# Substitutions in a minibinder against a TfoX C-terminal domain-containing protein

The target was a bacterial TfoX C-terminal domain-containing protein.

Target sequence: MSKLTSMMNIGKEMSKKLISIGIDSPEKLIETGSEQAFLKLKEAYPRVCLVYLYTLEGAIQNIEFNCLPEDRKKELKAFSDQLKKKF

Starting binder sequence: STFVERFIEGIDDPRIARRAERARRRHQGPGTRISRRQFRVLMSLLVYRASPFTDDDDFDDFFDAVQEQEGKEGETYVTLDDINQFFEDA

Structure prediction before any mutation:
């Protein structure tokens, strides 16, 4: 399970970024979770933004990133907004 | 079909779907430039369902991310191809 691009929503560019921060497998991404993975990505790649968080969550849940439940999108946006205050 | 075309096909509200398709067609031509302001409108139609997700800062950050990935840092625009390539699963 070393190939992140097999996950929904995860393309070549996202995979490169995840590998560079030590998330080099779908199992590691699932174990890390979307919010912590996003935090690590934003520390290394400052232009990473909310859509990336939706992309990560969708990959973990096997849902297209634009089809996440509304309540979940609200939670993720709240996390992203709090994180932007930290940076 | 492109990522943007697939997004529009998934829109449930027919009024929003028609607006999104009109916006897509407006920006479809080769070399057609989509400004930051036009990007906000287009993306709000494609991913727009609740206002807390879609403030201008989120769309501006997204615009900047598309520019960075597609080699347009410092430009004032993106193209529809840039947006579609950003979502490419290659």
């Amino acid at each position: 399970m070393s190939k992140l691009t097999s996950m929904m929503n995860i393309g070549k560019e996202m995979s490169k970024k995840l590998i560079s921060i030590g998330i080099d497998s779908p199992e590691k991404l699932i174990e890390t979770g979307s919010e912590q993975a996003f935090l690590k990505l934003k520390e290394a790649y400052p232009r990473v933004c909310l859509v990336y968080l939706y992309t990560l969550e969708g990959a973990i849940q096997n849902i297209e990133f634009n089809c996440l439940p509304e309540d979940r999108k609200k939670e993720l946006k709240a996390f992203s907004d709090q994180l932007k205050k930290k940076f | 079909s492109t990522f943007v075309e697939r997004f529009i096909e998934g829109i449930d509200d027919p009024r929003i779907a028609r607006r999104a398709e009109r916006a897509r067609r407006r920006h479809q031509g080769p070399g057609t430039r989509i400004s930051r302001r036009q990007f906000r409108v287009l993306m709000s139609l494609l991913v727009y369902r609740a206002s807390p997700f879609t403030d201008d800062d989120d769309f501006d950050d997204f615009f900047d991310a598309v520019q960075e990935q597609e080699g347009k840092e410092g430009e004032t625009y993106v193209t529809l191809d840039d947006i579609n390539q950003f979502f490419e699963d290659a």

All structures and outcomes here came from computation, not from measurement.

## Trial 1: F to V at position 53, D to P at positions 58 and 64

Predicted affinity showed a steep decline from the starting design, the first incumbent. Binder loop residue F53 had rested against target K74 and K77. In helix 4, D58 had touched target L50 and formed salt bridges with K77 and K84, while D64 grazed target R47. The variant could not be placed reliably on the target. Two prolines may have disrupted the helix, but no substitution was tested separately.

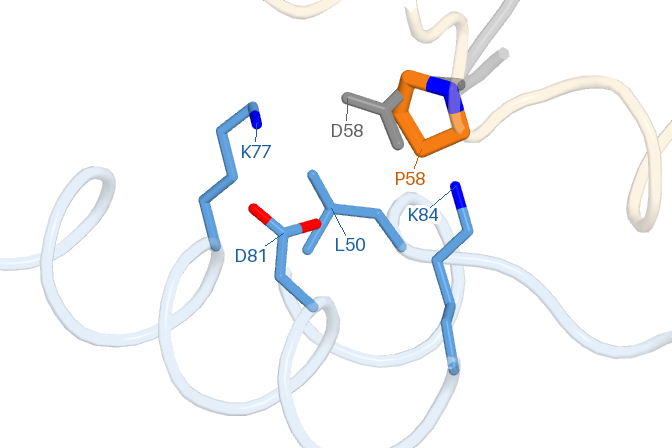
D to P at position 58, with the old side chain gray, the new one orange, and target L50, K77, D81 and K84 blue. Each close-up shows one of several predicted models, with close polar atoms joined by dashes; the text counts only contacts that most of the models share.

## Trial 2: F to W at position 7, F to Y at position 86

With these substitutions introduced, the binder's predicted affinity fell. In helix 1, W7 kept the contact with target N66 and added F65. In helix 5, Y86 lay against target Y52 as F86 had. The larger aromatics thus retained their partners, and the contacts did not explain the decline.

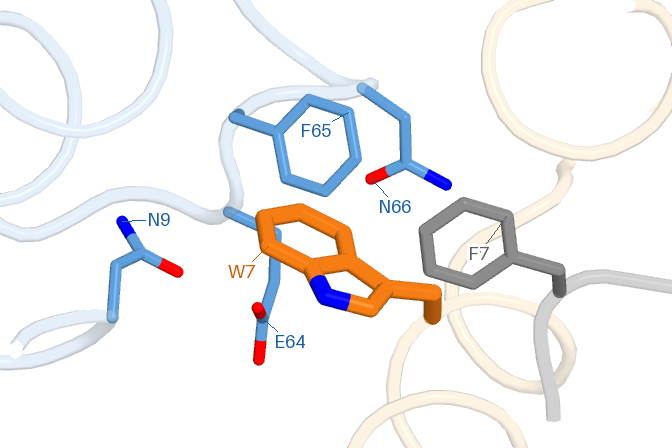
F to W at position 7, near target N9, E64, F65 and N66.

## Trial 3: D to F at position 58, F to I at position 62

In this variant, the binder's modelled hold on the target was weaker. On helix 4, F58 spread over target L50, V51 and Y54 but gave up both salt bridges, and I62 kept target V51 while losing C49. Binder D55 also lost its bridge to target K77. The added hydrophobic contact apparently could not repay these losses.

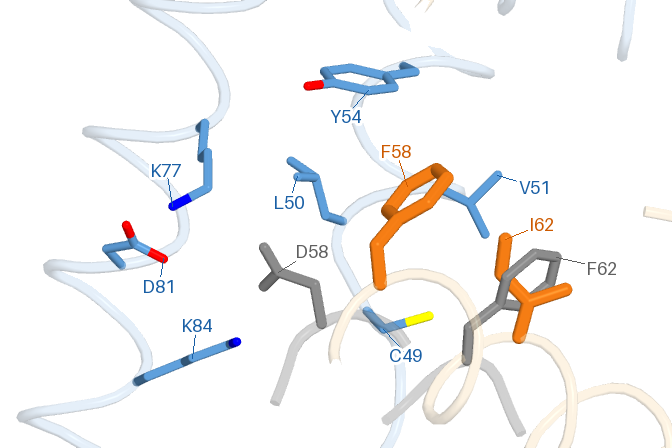
D to F at position 58 and F to I at position 62, near target C49, L50, V51, Y54, K77 and K84.

## Trial 4: R to D at position 49, E to N at position 88, D to H at position 89

Computed affinity declined from the incumbent. Binder loop residue R49 had lacked a steady partner; D49 paired with target K73 but also approached E70, a possible source of repulsion. In helix 5, N88 still only grazed target G11, whereas H89 went from grazing it to making backbone hydrogen bonds with G11 and M14 and touching E13. Binder F53 lost target K74, which may have helped offset those gains.

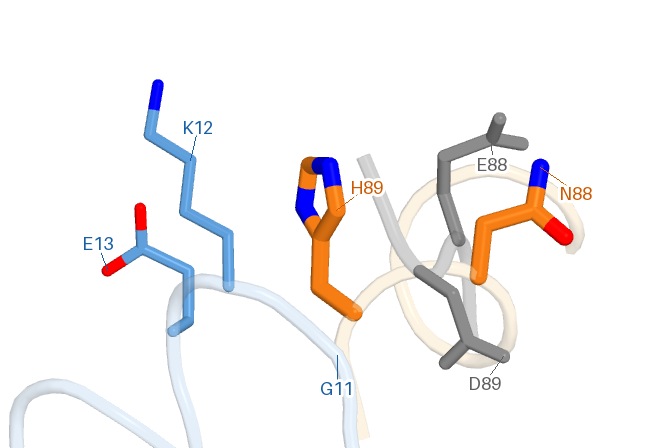
D to H at position 89 and E to N at position 88, near target G11, K12 and E13, with the old binder overlaid on the new pose.

## Trial 5: P to K at position 52, D to E at positions 58 and 61

With these substitutions in place, predicted affinity held roughly steady. Binder loop position 52 still had no stable partner. Both glutamates kept salt bridges to target K84, although E58 lost target K77 and E61 gained target C49. Helix 4 seemed to tolerate longer side chains that preserved its negative charge.

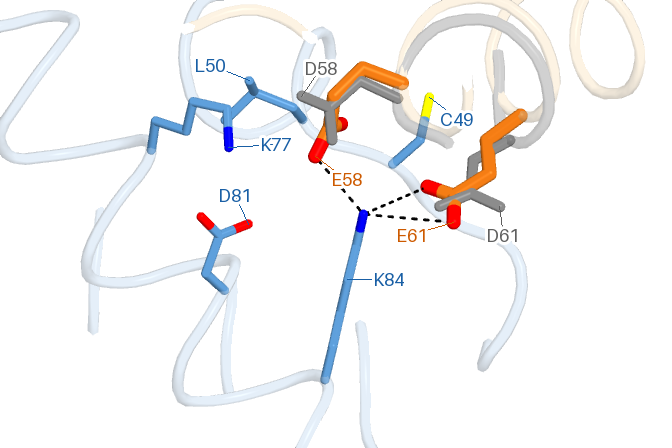
D to E at positions 58 and 61, near target C49, L50, K77, D81 and K84.

## Trial 6: F to Y at position 86, D to N at position 89, A to T at position 90

This variant's predicted hold was essentially unchanged. At the binder's C terminus, N89 made backbone hydrogen bonds with target K12 and E13. T90 traded alanine's backbone bond to target K12 for bonds to G11 and M14, and leaned on Y52. However, binder Y86 now only brushed Y52, and binder F7 lost target N66, so gains and losses may have cancelled.

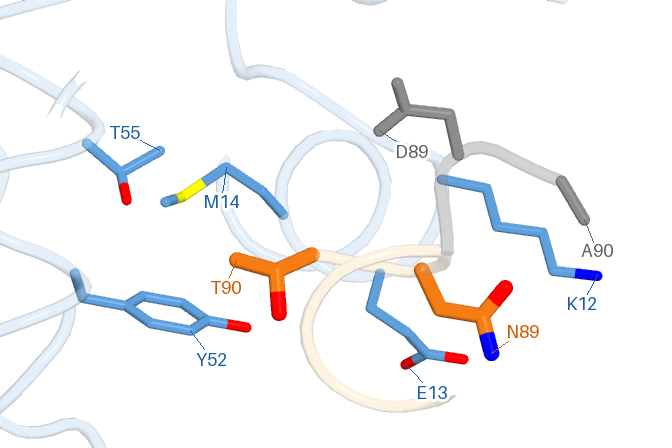
A to T at position 90 and D to N at position 89, overlaid near target K12, E13, M14 and Y52.

## Trial 7: F to D at position 53, Q to Y at position 69

The prediction was a decline in affinity from the incumbent. Binder F53 had lain against target K74 and K77, but D53 scarcely reached K74 despite its complementary charge. Y69, in helix 4, kept glutamine's contact with target E13. Lysines have long hydrocarbon stems, which may have suited a ring better than a short carboxylate, though Y69 could also have contributed.

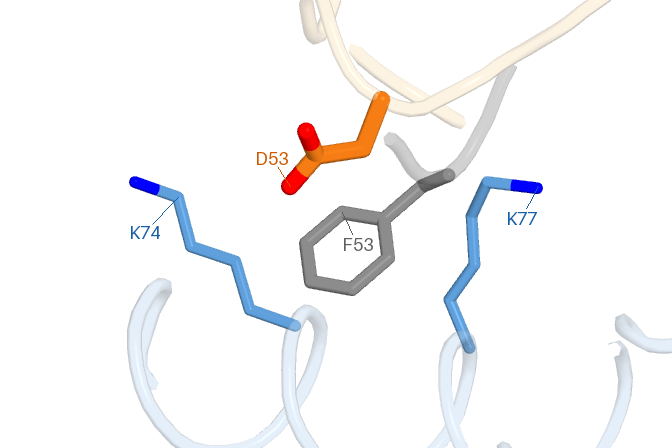
F to D at position 53, overlaid near target K74 and K77.

## Trial 8: A to Q at position 90

With this single substitution, predicted affinity rose sharply, and the variant became the incumbent. Binder A90 had made a backbone hydrogen bond with target K12. Q90 bonded instead to the backbone of target G11 and M14 and settled against Y52. Binder D89 also gained packing against target K12, and D61 against target C49. The longer side chain plausibly seated the terminus better. T90 had made similar contacts without a net gain, but alongside other substitutions.

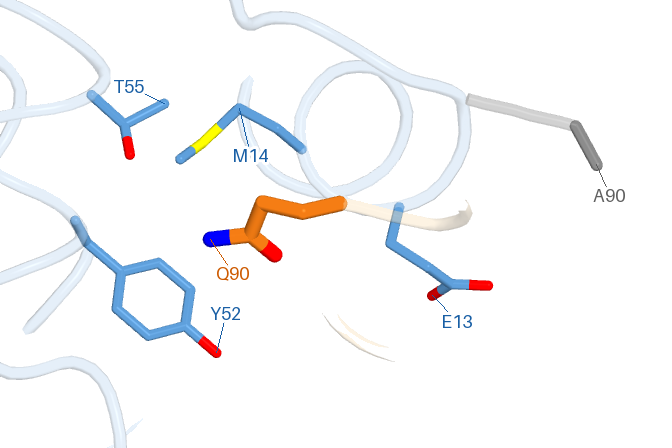
A to Q at position 90, overlaid near target E13, M14, Y52 and T55.

## Trial 9: D to N at position 64, F to Y at position 87

In this variant, the modelled hold was much weaker. The incumbent's D64 formed a salt bridge with target R47, which neutral N64 hardly touched. In helix 5, Y87 stayed on target F65. Binder E73 also lost its bridge to R47, and binder D89 its contacts with target K12. Lost charge pairing was a plausible cause, although the tyrosine's added hydroxyl could not be excluded.

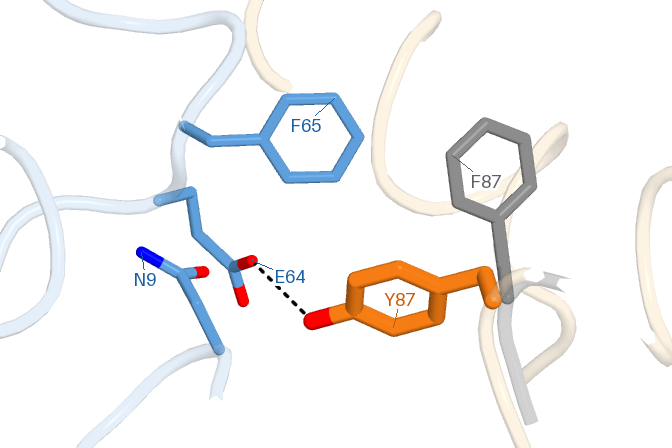
F to Y at position 87, near target N9, E64 and F65.

## Trial 10: V to L at position 47, A to L at position 50

Predicted affinity improved over the incumbent, and both loop substitutions were carried forward. Binder L47 kept valine's contact with target F65. Where alanine had lacked a steady partner, binder L50 nestled among target Y54, F65, N66 and K73. Neighbouring binder residues R49 and F53 gained backbone hydrogen bonds to target K73 and Y54, respectively. Filling this partly aromatic patch probably helped, though neither leucine was tested alone.

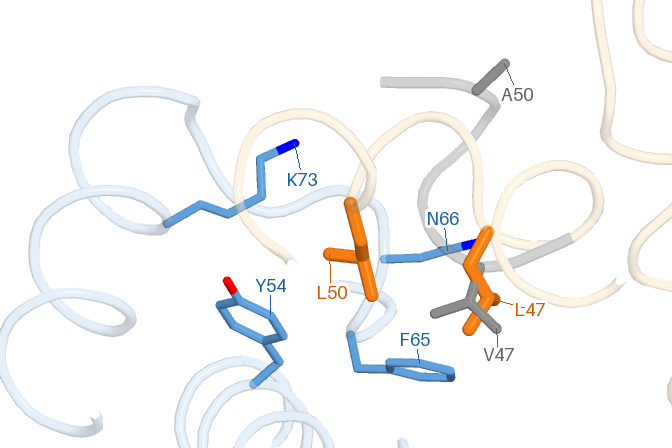
A to L at position 50 and V to L at position 47, overlaid near target Y54, F65, N66 and K73.

## Trial 11: D to S at position 58, D to G at position 61

With these substitutions introduced, computed affinity fell steeply. Binder D58 had paired with target K77 and K84, and D61 with K84; their replacements only skimmed the surface. Further along helix 4, D64 lost its bridge to target R47. Removing the charges probably cost attraction to the lysines, and glycine may also have loosened the helix.

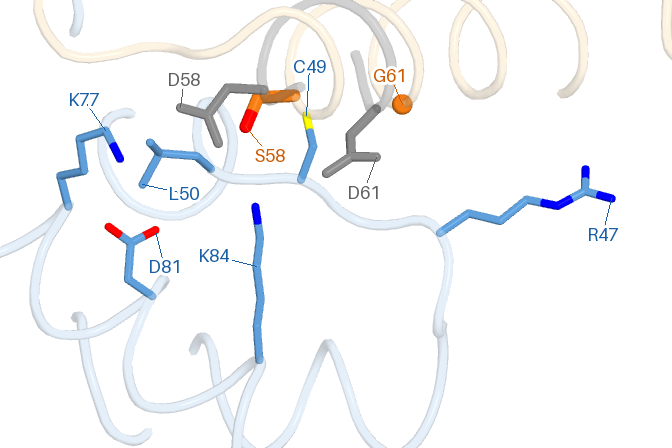
D to S at position 58 and D to G at position 61, near target R47, C49, L50, K77 and K84.

## Trial 12: R to N at position 49, L to G at position 50, Q to L at position 90

The binder's expected hold was weaker in this variant. N49 lost arginine's backbone hydrogen bond to target K73 and its packing against N66 and C67. G50, having no side chain, vacated the patch around target Y54 and F65. Binder L90 reproduced glutamine's contacts, which pointed to the changes at 49 and 50 as the likelier cause.

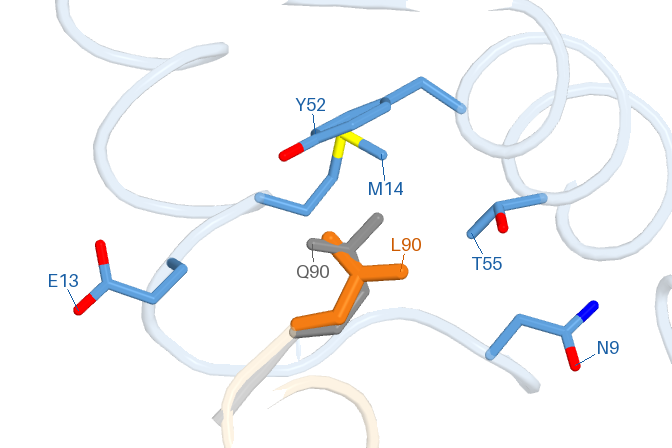
Q to L at position 90, near target N9, E13, M14, Y52 and T55.

## Trial 13: F to L at position 62

Predicted affinity showed no real departure from the incumbent, so F62 was retained. From helix 4, leucine covered target C49 and V51 just as phenylalanine had. This small hydrophobic patch apparently did not require an aromatic ring.

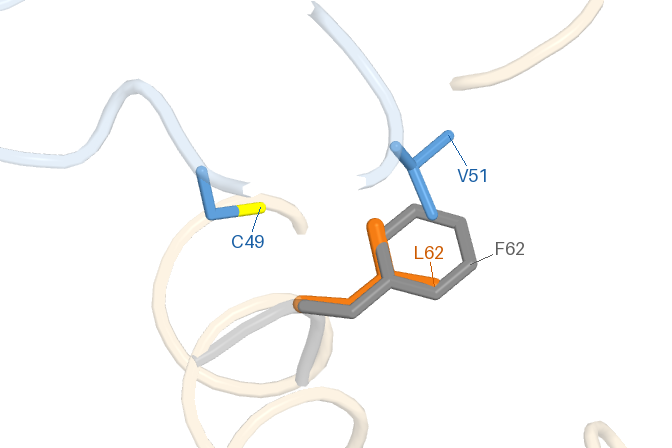
F to L at position 62, near target C49 and V51.

## Trial 14: F to L at position 86, Q to R at position 90

With this pair introduced, modelled affinity fell. Binder L86 stayed against target Y52. R90, however, lost both Y52 and the backbone bonds to target G11 and M14, and merely grazed K12. A positive side chain may have been unwelcome beside that lysine, although the effect of L86 was not separated.

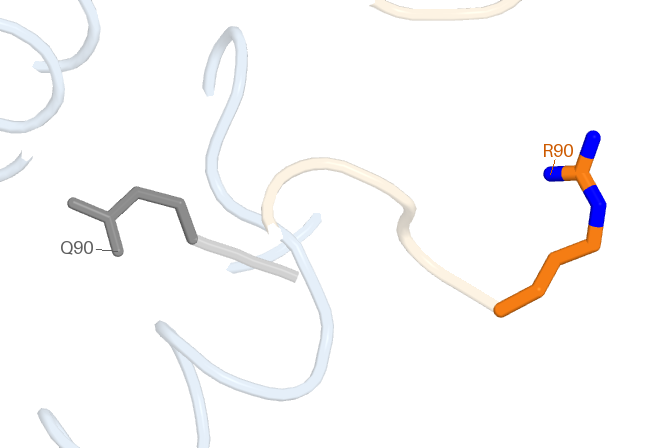
Q to R at position 90, overlaid, with no target residue close enough to draw.

## Trial 15: F to Q at position 7, T to M at position 54, F to L at position 62

In this variant, the predicted hold was stronger, and it became the incumbent. Binder F7 had been resting on target F65; Q7 instead hydrogen-bonded to target N66, while binder F3 took up contact with F65. Loop residue M54, like threonine, made only glancing contact, and L62 kept target C49 and V51. Since L62 alone had been neutral, the new hydrogen bond was an attractive explanation, but M54 or the combination could also have mattered.

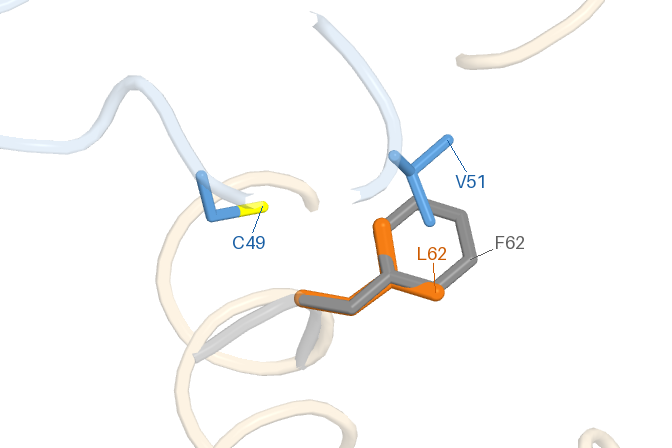
F to L at position 62, beside target C49 and V51.

## Trial 16: T to D at position 76, Q to L at position 90

Computed affinity stayed close to that of the incumbent, and neither substitution was kept. Binder loop position 76 had no lasting target contact before or after. L90 preserved the backbone bonds to target G11 and M14 and the packing against Y52, suggesting that glutamine's side-chain amide was dispensable.

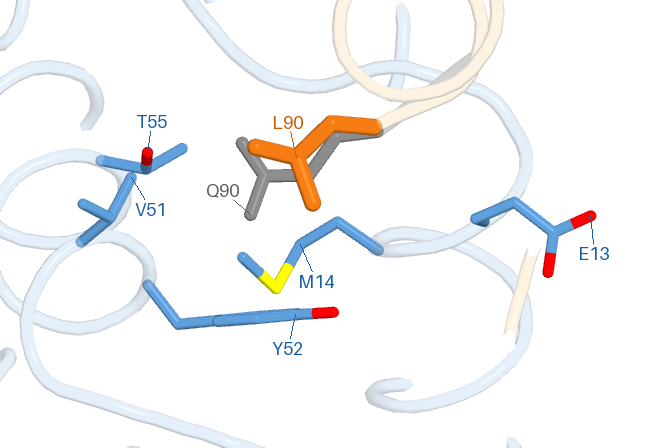
Q to L at position 90, near target E13, M14, V51, Y52 and T55.

## What this target wants from a binder

The best design came from trial 15 and was predicted to bind far better than the start. It carried the new residues Q7, L47, L50, M54, L62 and Q90.

Final binder sequence: STFVERQIEGIDDPRIARRAERARRRHQGPGTRISRRQFRVLMSLLLYRLSPFMDDDDFDDLFDAVQEQEGKEGETYVTLDDINQFFEDQ

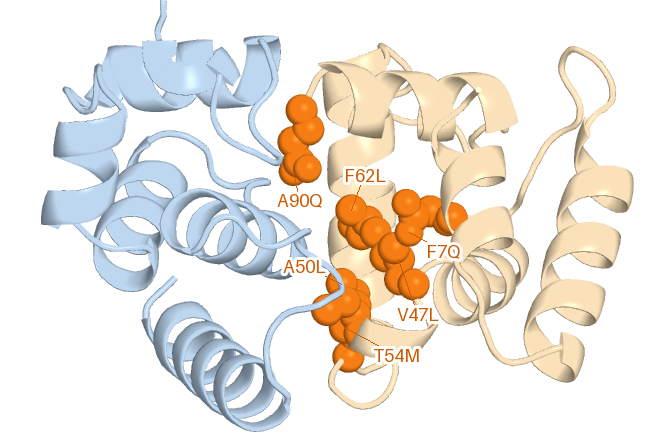
The final complex, with the target pale blue, the binder pale orange, and side chains that differ from the start as orange spheres.

The predictions favored an acidic face on binder helix 4, with positions 58 and 61 meeting the target's K77 and K84 patch and position 64 meeting R47. Glutamate was tolerated at 58 and 61, and either phenylalanine or leucine served at 62, over target C49 and V51.

They also favored hydrophobic loop residues: leucines at binder positions 47 and 50 around target F65 and Y54, and phenylalanine at 53 against target K73 and K74. Binder F86 and F87 covered target Y52 and F65, while polar Q7 reached target N66. The clearest single gain came from glutamine at position 90, with its backbone bonded to target G11 and M14 and its packing against Y52; leucine appeared to serve about equally well.

The predictions disfavored variants with proline or glycine in helix 4, uncharged replacements for its interface acids, glycine at 50, aspartate at 49 or 53, or arginine at 90. Each of those warnings came from combined substitutions, so the individual costs remained uncertain.